Side-chain recognition between a minibinder and a DRBM domain-containing protein

The target is a DRBM domain-containing protein, of which this sequence may be a single domain: MSRPTVVTVTETPRNPGSYEVNVERDGKMVVGRARAGSDPGAAAAKAMQMAMEWGSPNYVILGSNKVLAFIPEQLRVKM

The starting design is a 74-residue minibinder: MSDKERRKALALAQFKIYLKIAKEQGKSTSEGIAQAIEIAREYSPEVAEIYEEMGKRKPEKLEDIEEIYEEIMR

Structure prediction before any mutation:
């Protein structure tokens, strides 16, 4: 059974207050450090876009609590 | 929740965020809808179609979005 797609949205280390999204699928980084802006809501929208684009059959969205707060809890994980 | 329902729920959640951001930028609801459609067209024709259908119903406030979503899901 393949591992779920992992969407991770975190603050960029060099630019605190800016967010980036990483997507790992089947052991590969398919999206690396995609810029997601400084608005936590915009970052959440980007993370959900990645889940729609890459998250079949299963996914999990992880990361900053400020960003996750914009994502309905039931939509953060599909297993 | 089915895969189809989940994808539409994700699209709805995104749409609400785009409208909130547009409002914070001083844009009208109509402008926010147009912006959301343009963004969606870059990554998913399916999502863009959902947003276009929602925009045809001319929602005036965020509460209207839930009703329109249910009509489209029907």
């Amino acid at each position: 059974m393949s591992r779920p797609t992992v969407v991770t949205v975190t603050e960029t280390p060099r630019n605190p207050g800016s967010y980036e999204v990483n997507v790992e699928r089947d052991g590969k980084m398919v999206v690396g450090r995609a810029r997601a802006g400084s608005d936590p809501g915009a970052a959440a929208a980007k993370a959900m876009q990645m889940a729609m684009e890459w998250g079949s059959p299963n996914y999990v969205i992880l990361g900053s609590n400020k960003v996750l707060a914009f994502i309905p809890e039931q939509l953060r994980v599909k297993m | 929740m089915s895969d189809k329902e989940r994808r539409k729920a994700l699209a709805l959640a995104q749409f609400k965020i785009y409208l909130k951001i547009a409002k914070e930028q001083g844009k009208s609801t109509s402008e926010g809808i147009a912006q959301a459609i343009e963004i969606a067209r870059e990554y998913s024709p399916e999502v863009a179609e959902i947003y276009e259908e929602m925009g045809k119903r001319k929602p005036e406030k965020l509460e209207d979005i839930e009703e329109i979503y249910e009509e489209i899901m029907r």

All structures and outcomes described here are model predictions, and none has been checked by experiment.

The binder lays its first helix across a largely helical face of the target. At the centre, binder A9, L10, A13 and Q14 cover a nonpolar patch formed by target A45, M48, M52, P72 and L75. Further along, binder I17, Y18 and I21 lie over the target's small G41, A42 and A45. Near the binder's N terminus, D3 forms a salt bridge with target K78, while R6 and R7 hydrogen-bond to the target backbone. Binder Y43 and V47, from the second and third helices, flank target M52. Edits always refer to the binder, and each mutant is made from the running best.

1. Y43W is predicted to help binding. In the second helix, tryptophan keeps the tyrosine's contacts with target Q49 and M52 and extends to E53, so the larger ring probably covers this side of the target helix more fully. Elsewhere, binder R7 settles against target M52 and binder M1 leaves target L75. The mutant becomes the running best.

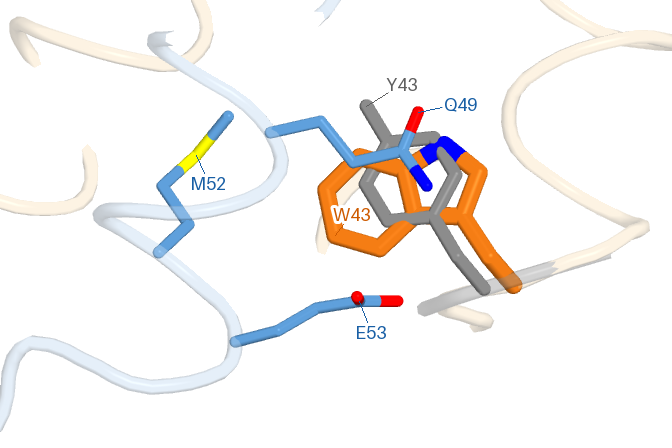
Y43W beside target Q49, M52 and E53, with the old side chain gray, the new one orange and target residues blue. These views use one predicted model apiece and draw its polar contacts as dashes; only those that persist from model to model count as bonds in the text.

2. Under Q14W, interaction with the target is expected to be strongly disfavoured. The glutamine, midway along the first helix, rests on target A45 and hydrogen-bonds to its backbone. Tryptophan yields no reliable bound structure, perhaps because a rigid double ring cannot fit where the helices run so close.

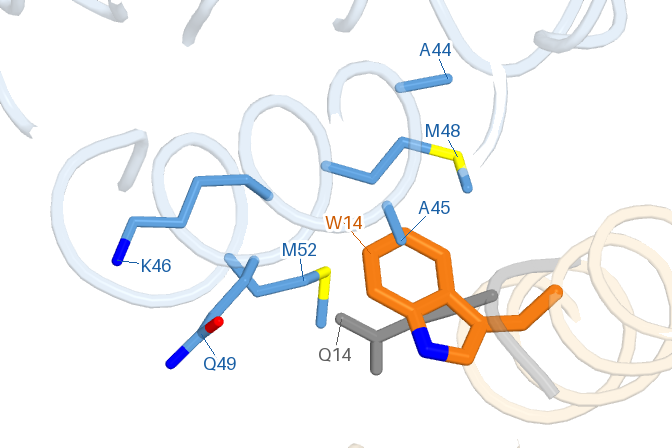
Q14W with target A45, M48, Q49, M52 and their neighbours.

3. Carrying A9F+A11L, the binder forms a much weaker predicted interaction than the running best. Binder A9 sits against target L75, while A11 only grazes target M52. With both enlarged, the binder's placement becomes uncertain. Crowding at the already occupied contact with L75 is plausible, but the edits are not tested separately.

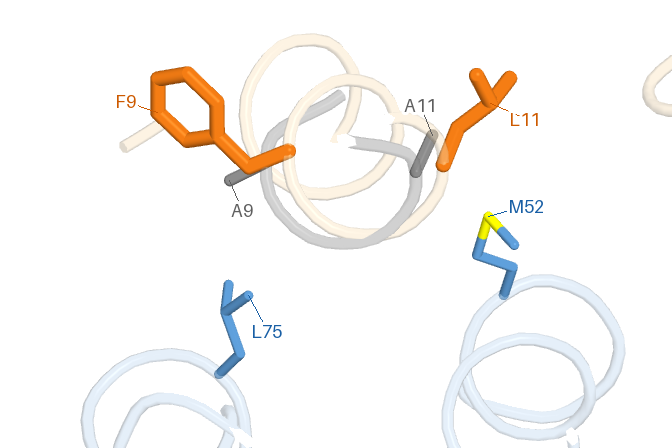
A9F+A11L with target M52 and L75.

4. The likely effect of L10K is that binding gets far weaker. The leucine lies among target M48, M52 and L75, in the middle of the nonpolar patch. No dependable complex emerges with lysine, whose charge would presumably have to shed water without finding a partner.

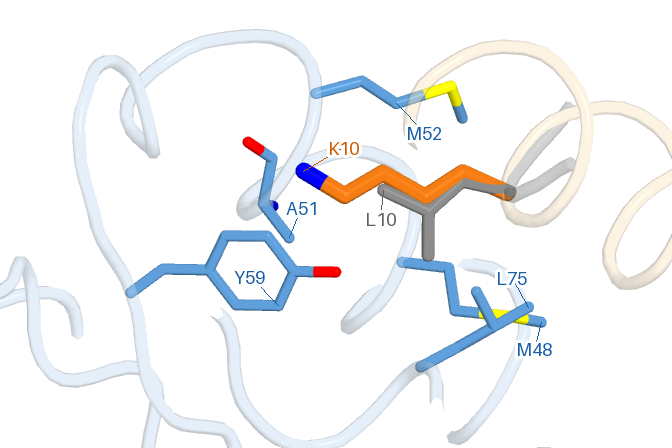
L10K laid onto the earlier design's pose, near target M48, M52, Y59 and L75.

5. With R6A+R7K, the design is predicted to rank far below the running best. Binder R6 lies along target Y59 and K78 and hydrogen-bonds to the backbone of Q74 and V77, while binder R7 bonds to the backbone of target M52. The mutant cannot be placed with confidence. Alanine can replace none of the bonds of the R6 side chain, a likely cost, although this pair alone cannot apportion the loss.

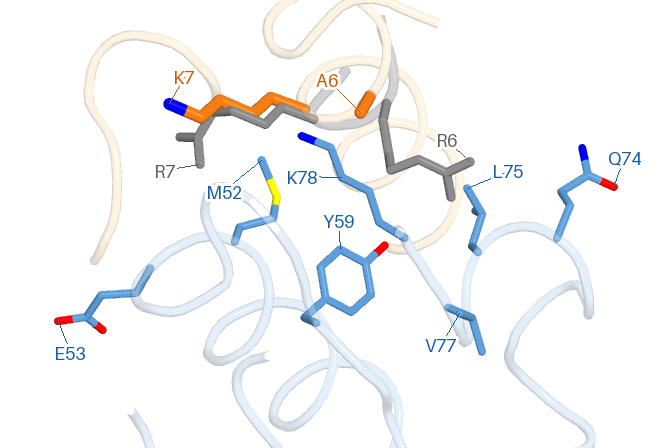
R6A+R7K with target M52, Y59, Q74, V77 and K78.

6. The modelled effect of Q14L on binding is detrimental. Leucine still touches target A45 but gives up the backbone hydrogen bond. Packing is also lost between binder R7 and target M52, and between binder Y18 and target A45. A nonpolar side chain is apparently not enough here if it brings no new contact.

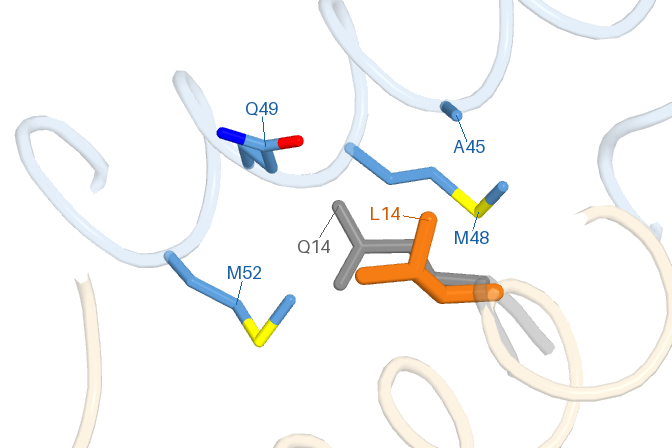
Q14L with target A45, M48, Q49 and M52.

7. I17W is computed to hurt binding severely. The isoleucine, in the first helix, fits over target G41, A44 and A45, whose small size lets the binder approach closely. Tryptophan leaves the binding mode unresolved, and its bulk may hold the helices apart.

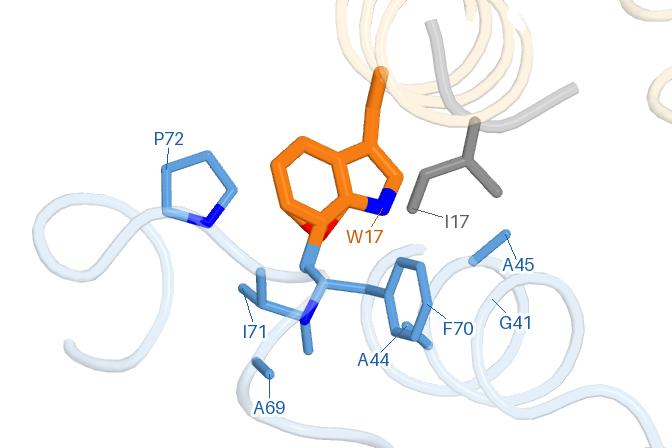
I17W with target G41, A44, A45, F70 and P72.

8. Under R7K+Q14M, interaction with the target is predicted to be favoured. Both positions lose their hydrogen bonds to the target backbone, and K7 only brushes target M52. Methionine, however, spreads across target A45, M48, Q49 and M52, and binder V47 gains contact with target M52. The flexible nonpolar chain seems the likelier source of the gain, though neither edit is made alone. Both join W43 in the running best.

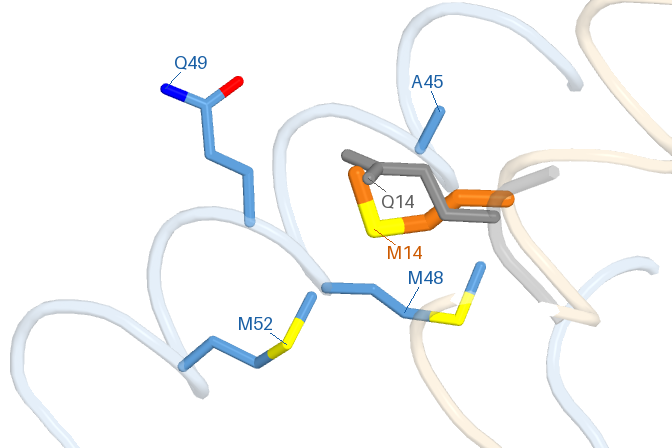
Q14M with target A45, M48, Q49 and M52.

9. Carrying M14L, the binder forms a far weaker modelled interaction than the running best. Leucine retains target A45 and M52 but misses M48 and Q49, and binder Y18 and V47 lose their packing. Leucine thus trails both glutamine and methionine here, which suggests that the site prefers a longer, slender chain to one that branches early.

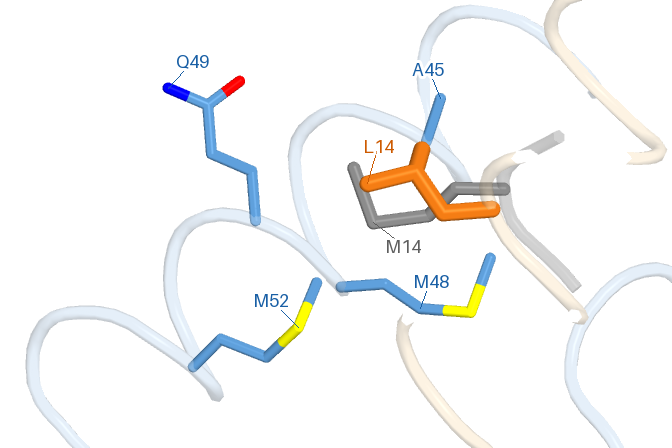
M14L with target A45, M48, Q49 and M52.

10. The expected effect of L10K+M14Q is much weaker binding. Binder L10 and M14, a helical turn apart, together cover target M48 and M52, and making both polar leaves no credible bound arrangement. L10K is damaging on its own in mutant 4, so the share due to glutamine cannot be judged.

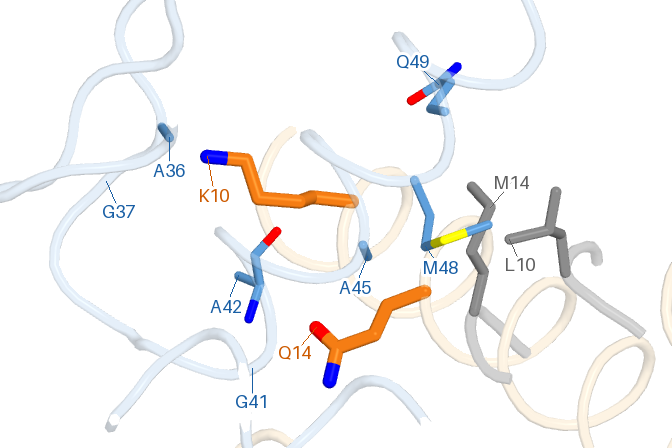
L10K+M14Q with target G41, A42, A45, M48 and Q49.

11. With E24D, the design likely ranks alongside the running best, and the edit is not kept. Binder E24, late in the first helix, lies near the like charge of target D39. The shorter aspartate makes no lasting contact with the target, so any repulsion it relieves is probably minor.

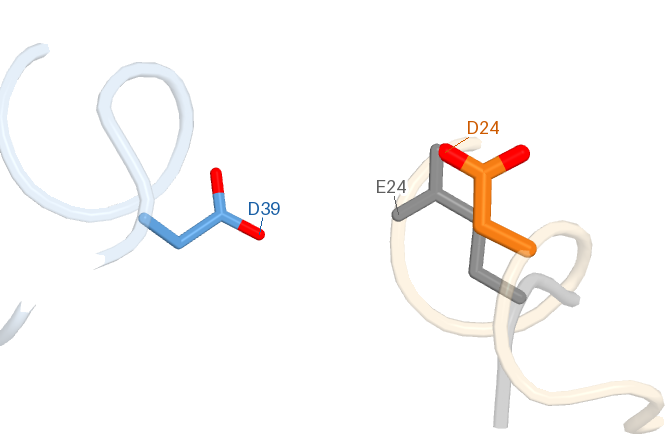
E24D with target D39.

12. The predicted effect of A11I on binding is favourable. Where alanine scarcely reaches target M52, isoleucine rests against it, plausibly shielding more of the methionine from water. The gain comes although binder A13, M14 and I17 lose contact with target P72, M52 and F70, respectively. It also hints that A9F is the greater problem in mutant 3. A11I is carried forward in the running best.

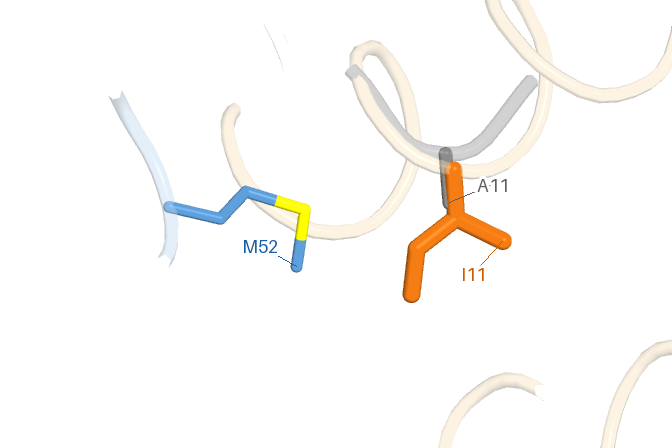
A11I with target M52.

13. L10A+K20H is predicted to hurt binding greatly. Alanine keeps the leucine's contact with target M52 but cannot reach M48 or L75, while position 20, further along the first helix, only skims target F70 with either side chain. Binder A13 and I17 regain target P72 and F70, and binder M1 loses target L75. A gap left at position 10 is the probable cause, though it is not isolated.

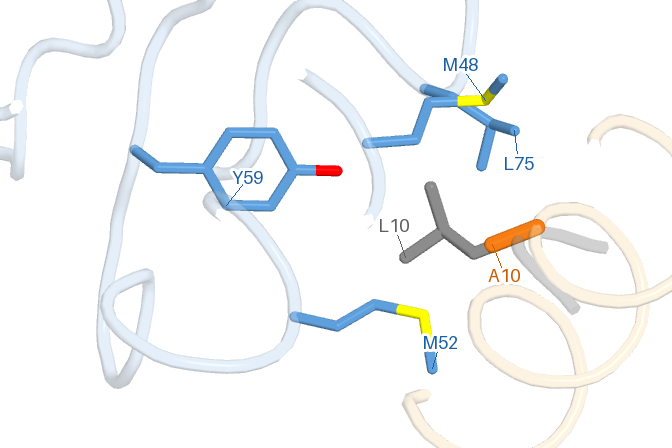
L10A with target M48, M52, Y59 and L75.

14. Under K20F, interaction with the target is expected to be essentially unaffected. Phenylalanine lies against target F70, which lysine hardly meets, and binder I17 joins it there. The contacts do not explain why this extra packing brings no benefit. The running best keeps K20.

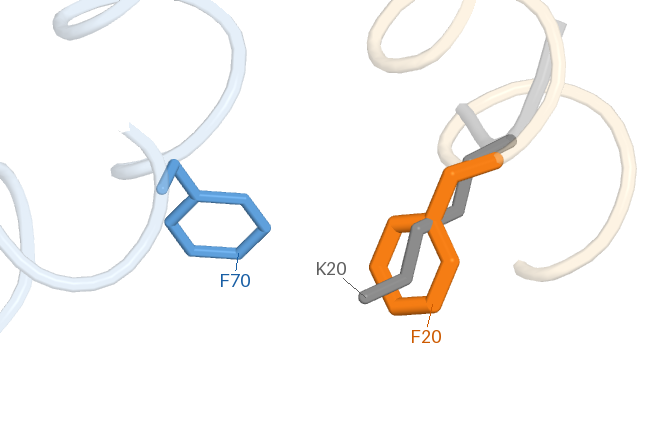
K20F with target F70.

15. Carrying V47N, the binder forms a much weaker computed interaction than the running best. The valine, in the third helix, is in only glancing contact with target M52. Asparagine gains a hydrogen bond to target Q49, but binder W43 leaves target M52 and E53 for K46. The new bond appears to be poor compensation for disturbing the tryptophan.

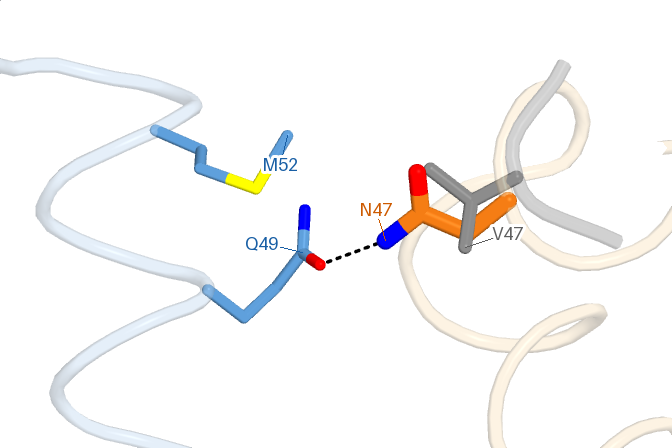
V47N with target Q49 and M52.

16. The likely effect of R6P is that binding weakens sharply. In the running best, the arginine hydrogen-bonds to target Y59 as well as the backbone of Q74 and V77. Proline can donate no such bonds and may also distort the first helix. No trustworthy pose results, as in mutant 5, which also lacks this arginine.

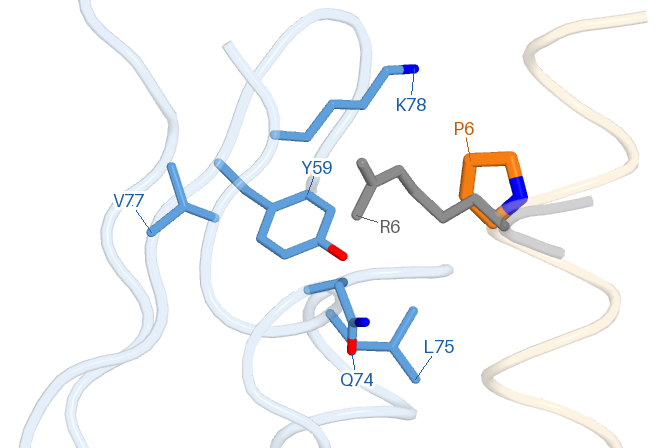
R6P laid onto the earlier design's pose, near target Y59, Q74, V77 and K78.

17. With M1H, the design is predicted to rank far below the running best. The methionine, in the N-terminal loop, leans on target Q74 and L75, whereas histidine finds no stable contact. Binder K7 gains packing against target M52 and binder W43 a hydrogen bond to target Q49. Lost nonpolar cover may contribute, but the contacts hardly account for so large a drop.

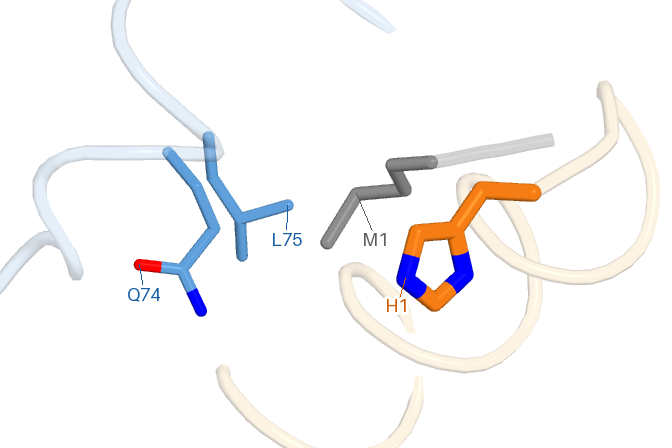
M1H with target Q74 and L75.

18. The modelled effect of L10K, now in the presence of K7, I11 and M14, is again highly detrimental. With the leucine removed from target M48, M52 and L75, the binder has no well-defined position. The added nonpolar neighbours apparently cannot offset a charge at the centre.

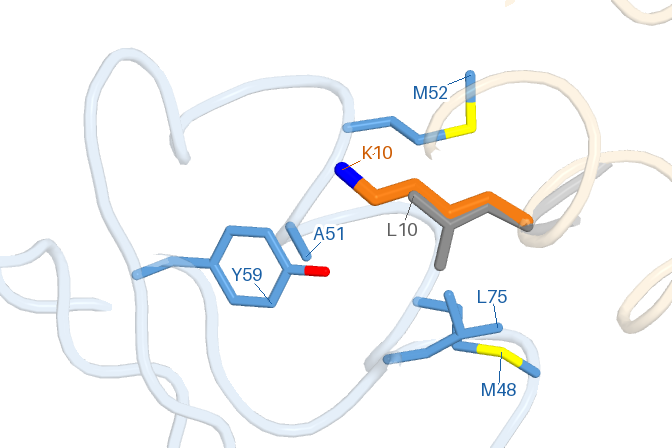
L10K superimposed on the earlier design's pose, with target M48, M52, Y59 and L75.

19. L10Y is predicted to hurt binding badly. Tyrosine keeps the leucine's partners, adds target A51 and Y59, and hydrogen-bonds to Y59 and the backbone of L75, while binder I11 loses target M52. These contacts alone do not explain the result. The ring may strain the fit, or its hydroxyl may cost more to bury than its bonds return.

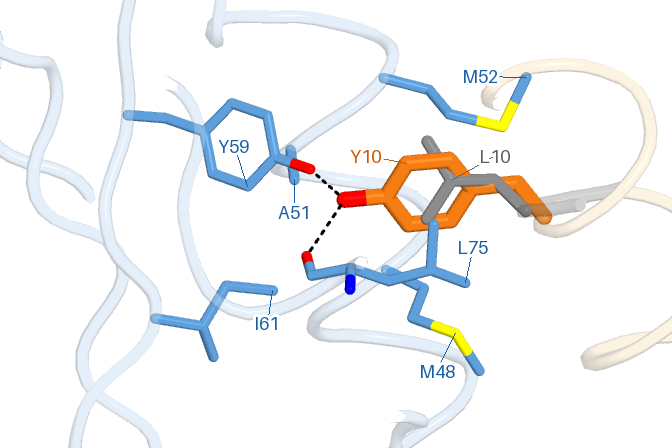
L10Y with target M48, A51, M52, Y59 and L75.

The best design overall is mutant 12, which carries R7K+A11I+Q14M+Y43W. It ranks far above the start in predicted binding, and its interface is modelled with confidence.

Its sequence is: MSDKERKKALILAMFKIYLKIAKEQGKSTSEGIAQAIEIAREWSPEVAEIYEEMGKRKPEKLEDIEEIYEEIMR

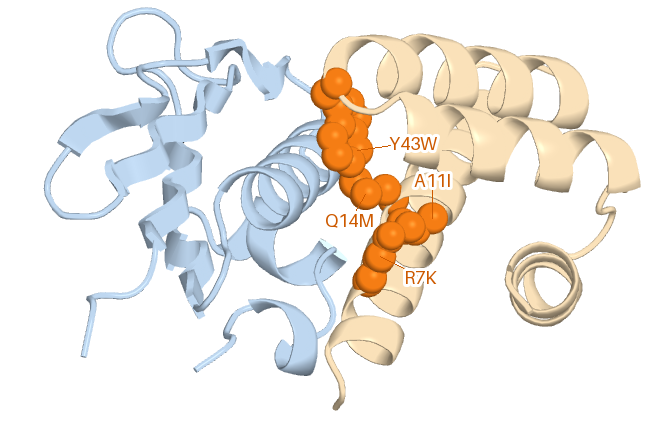
The whole final complex, with the target pale blue, the binder pale orange and the side chains that differ from the start as orange spheres.

The predictions favour a binder that covers target M48, M52 and L75 with well-fitted nonpolar side chains. On the binder, this means leucine at position 10, isoleucine at 11, flexible methionine at 14 and tryptophan at 43, with valine beside it at 47. They also favour keeping methionine at position 1, arginine at 6 to bond with the target backbone, isoleucine at 17 over the target's small residues, and probably alanine at 9. Lysine is accepted at position 7, and the peripheral edits K20F and E24D make little difference.

The changes to avoid are a charge or an aromatic ring at binder position 10, and probably a small residue there too, along with leucine at 14, tryptophan at 14 or 17, asparagine at 47, histidine at 1 and loss of R6. Added contacts and hydrogen bonds are no guarantee of better predicted binding, particularly when they displace the side chains gathered around target M52.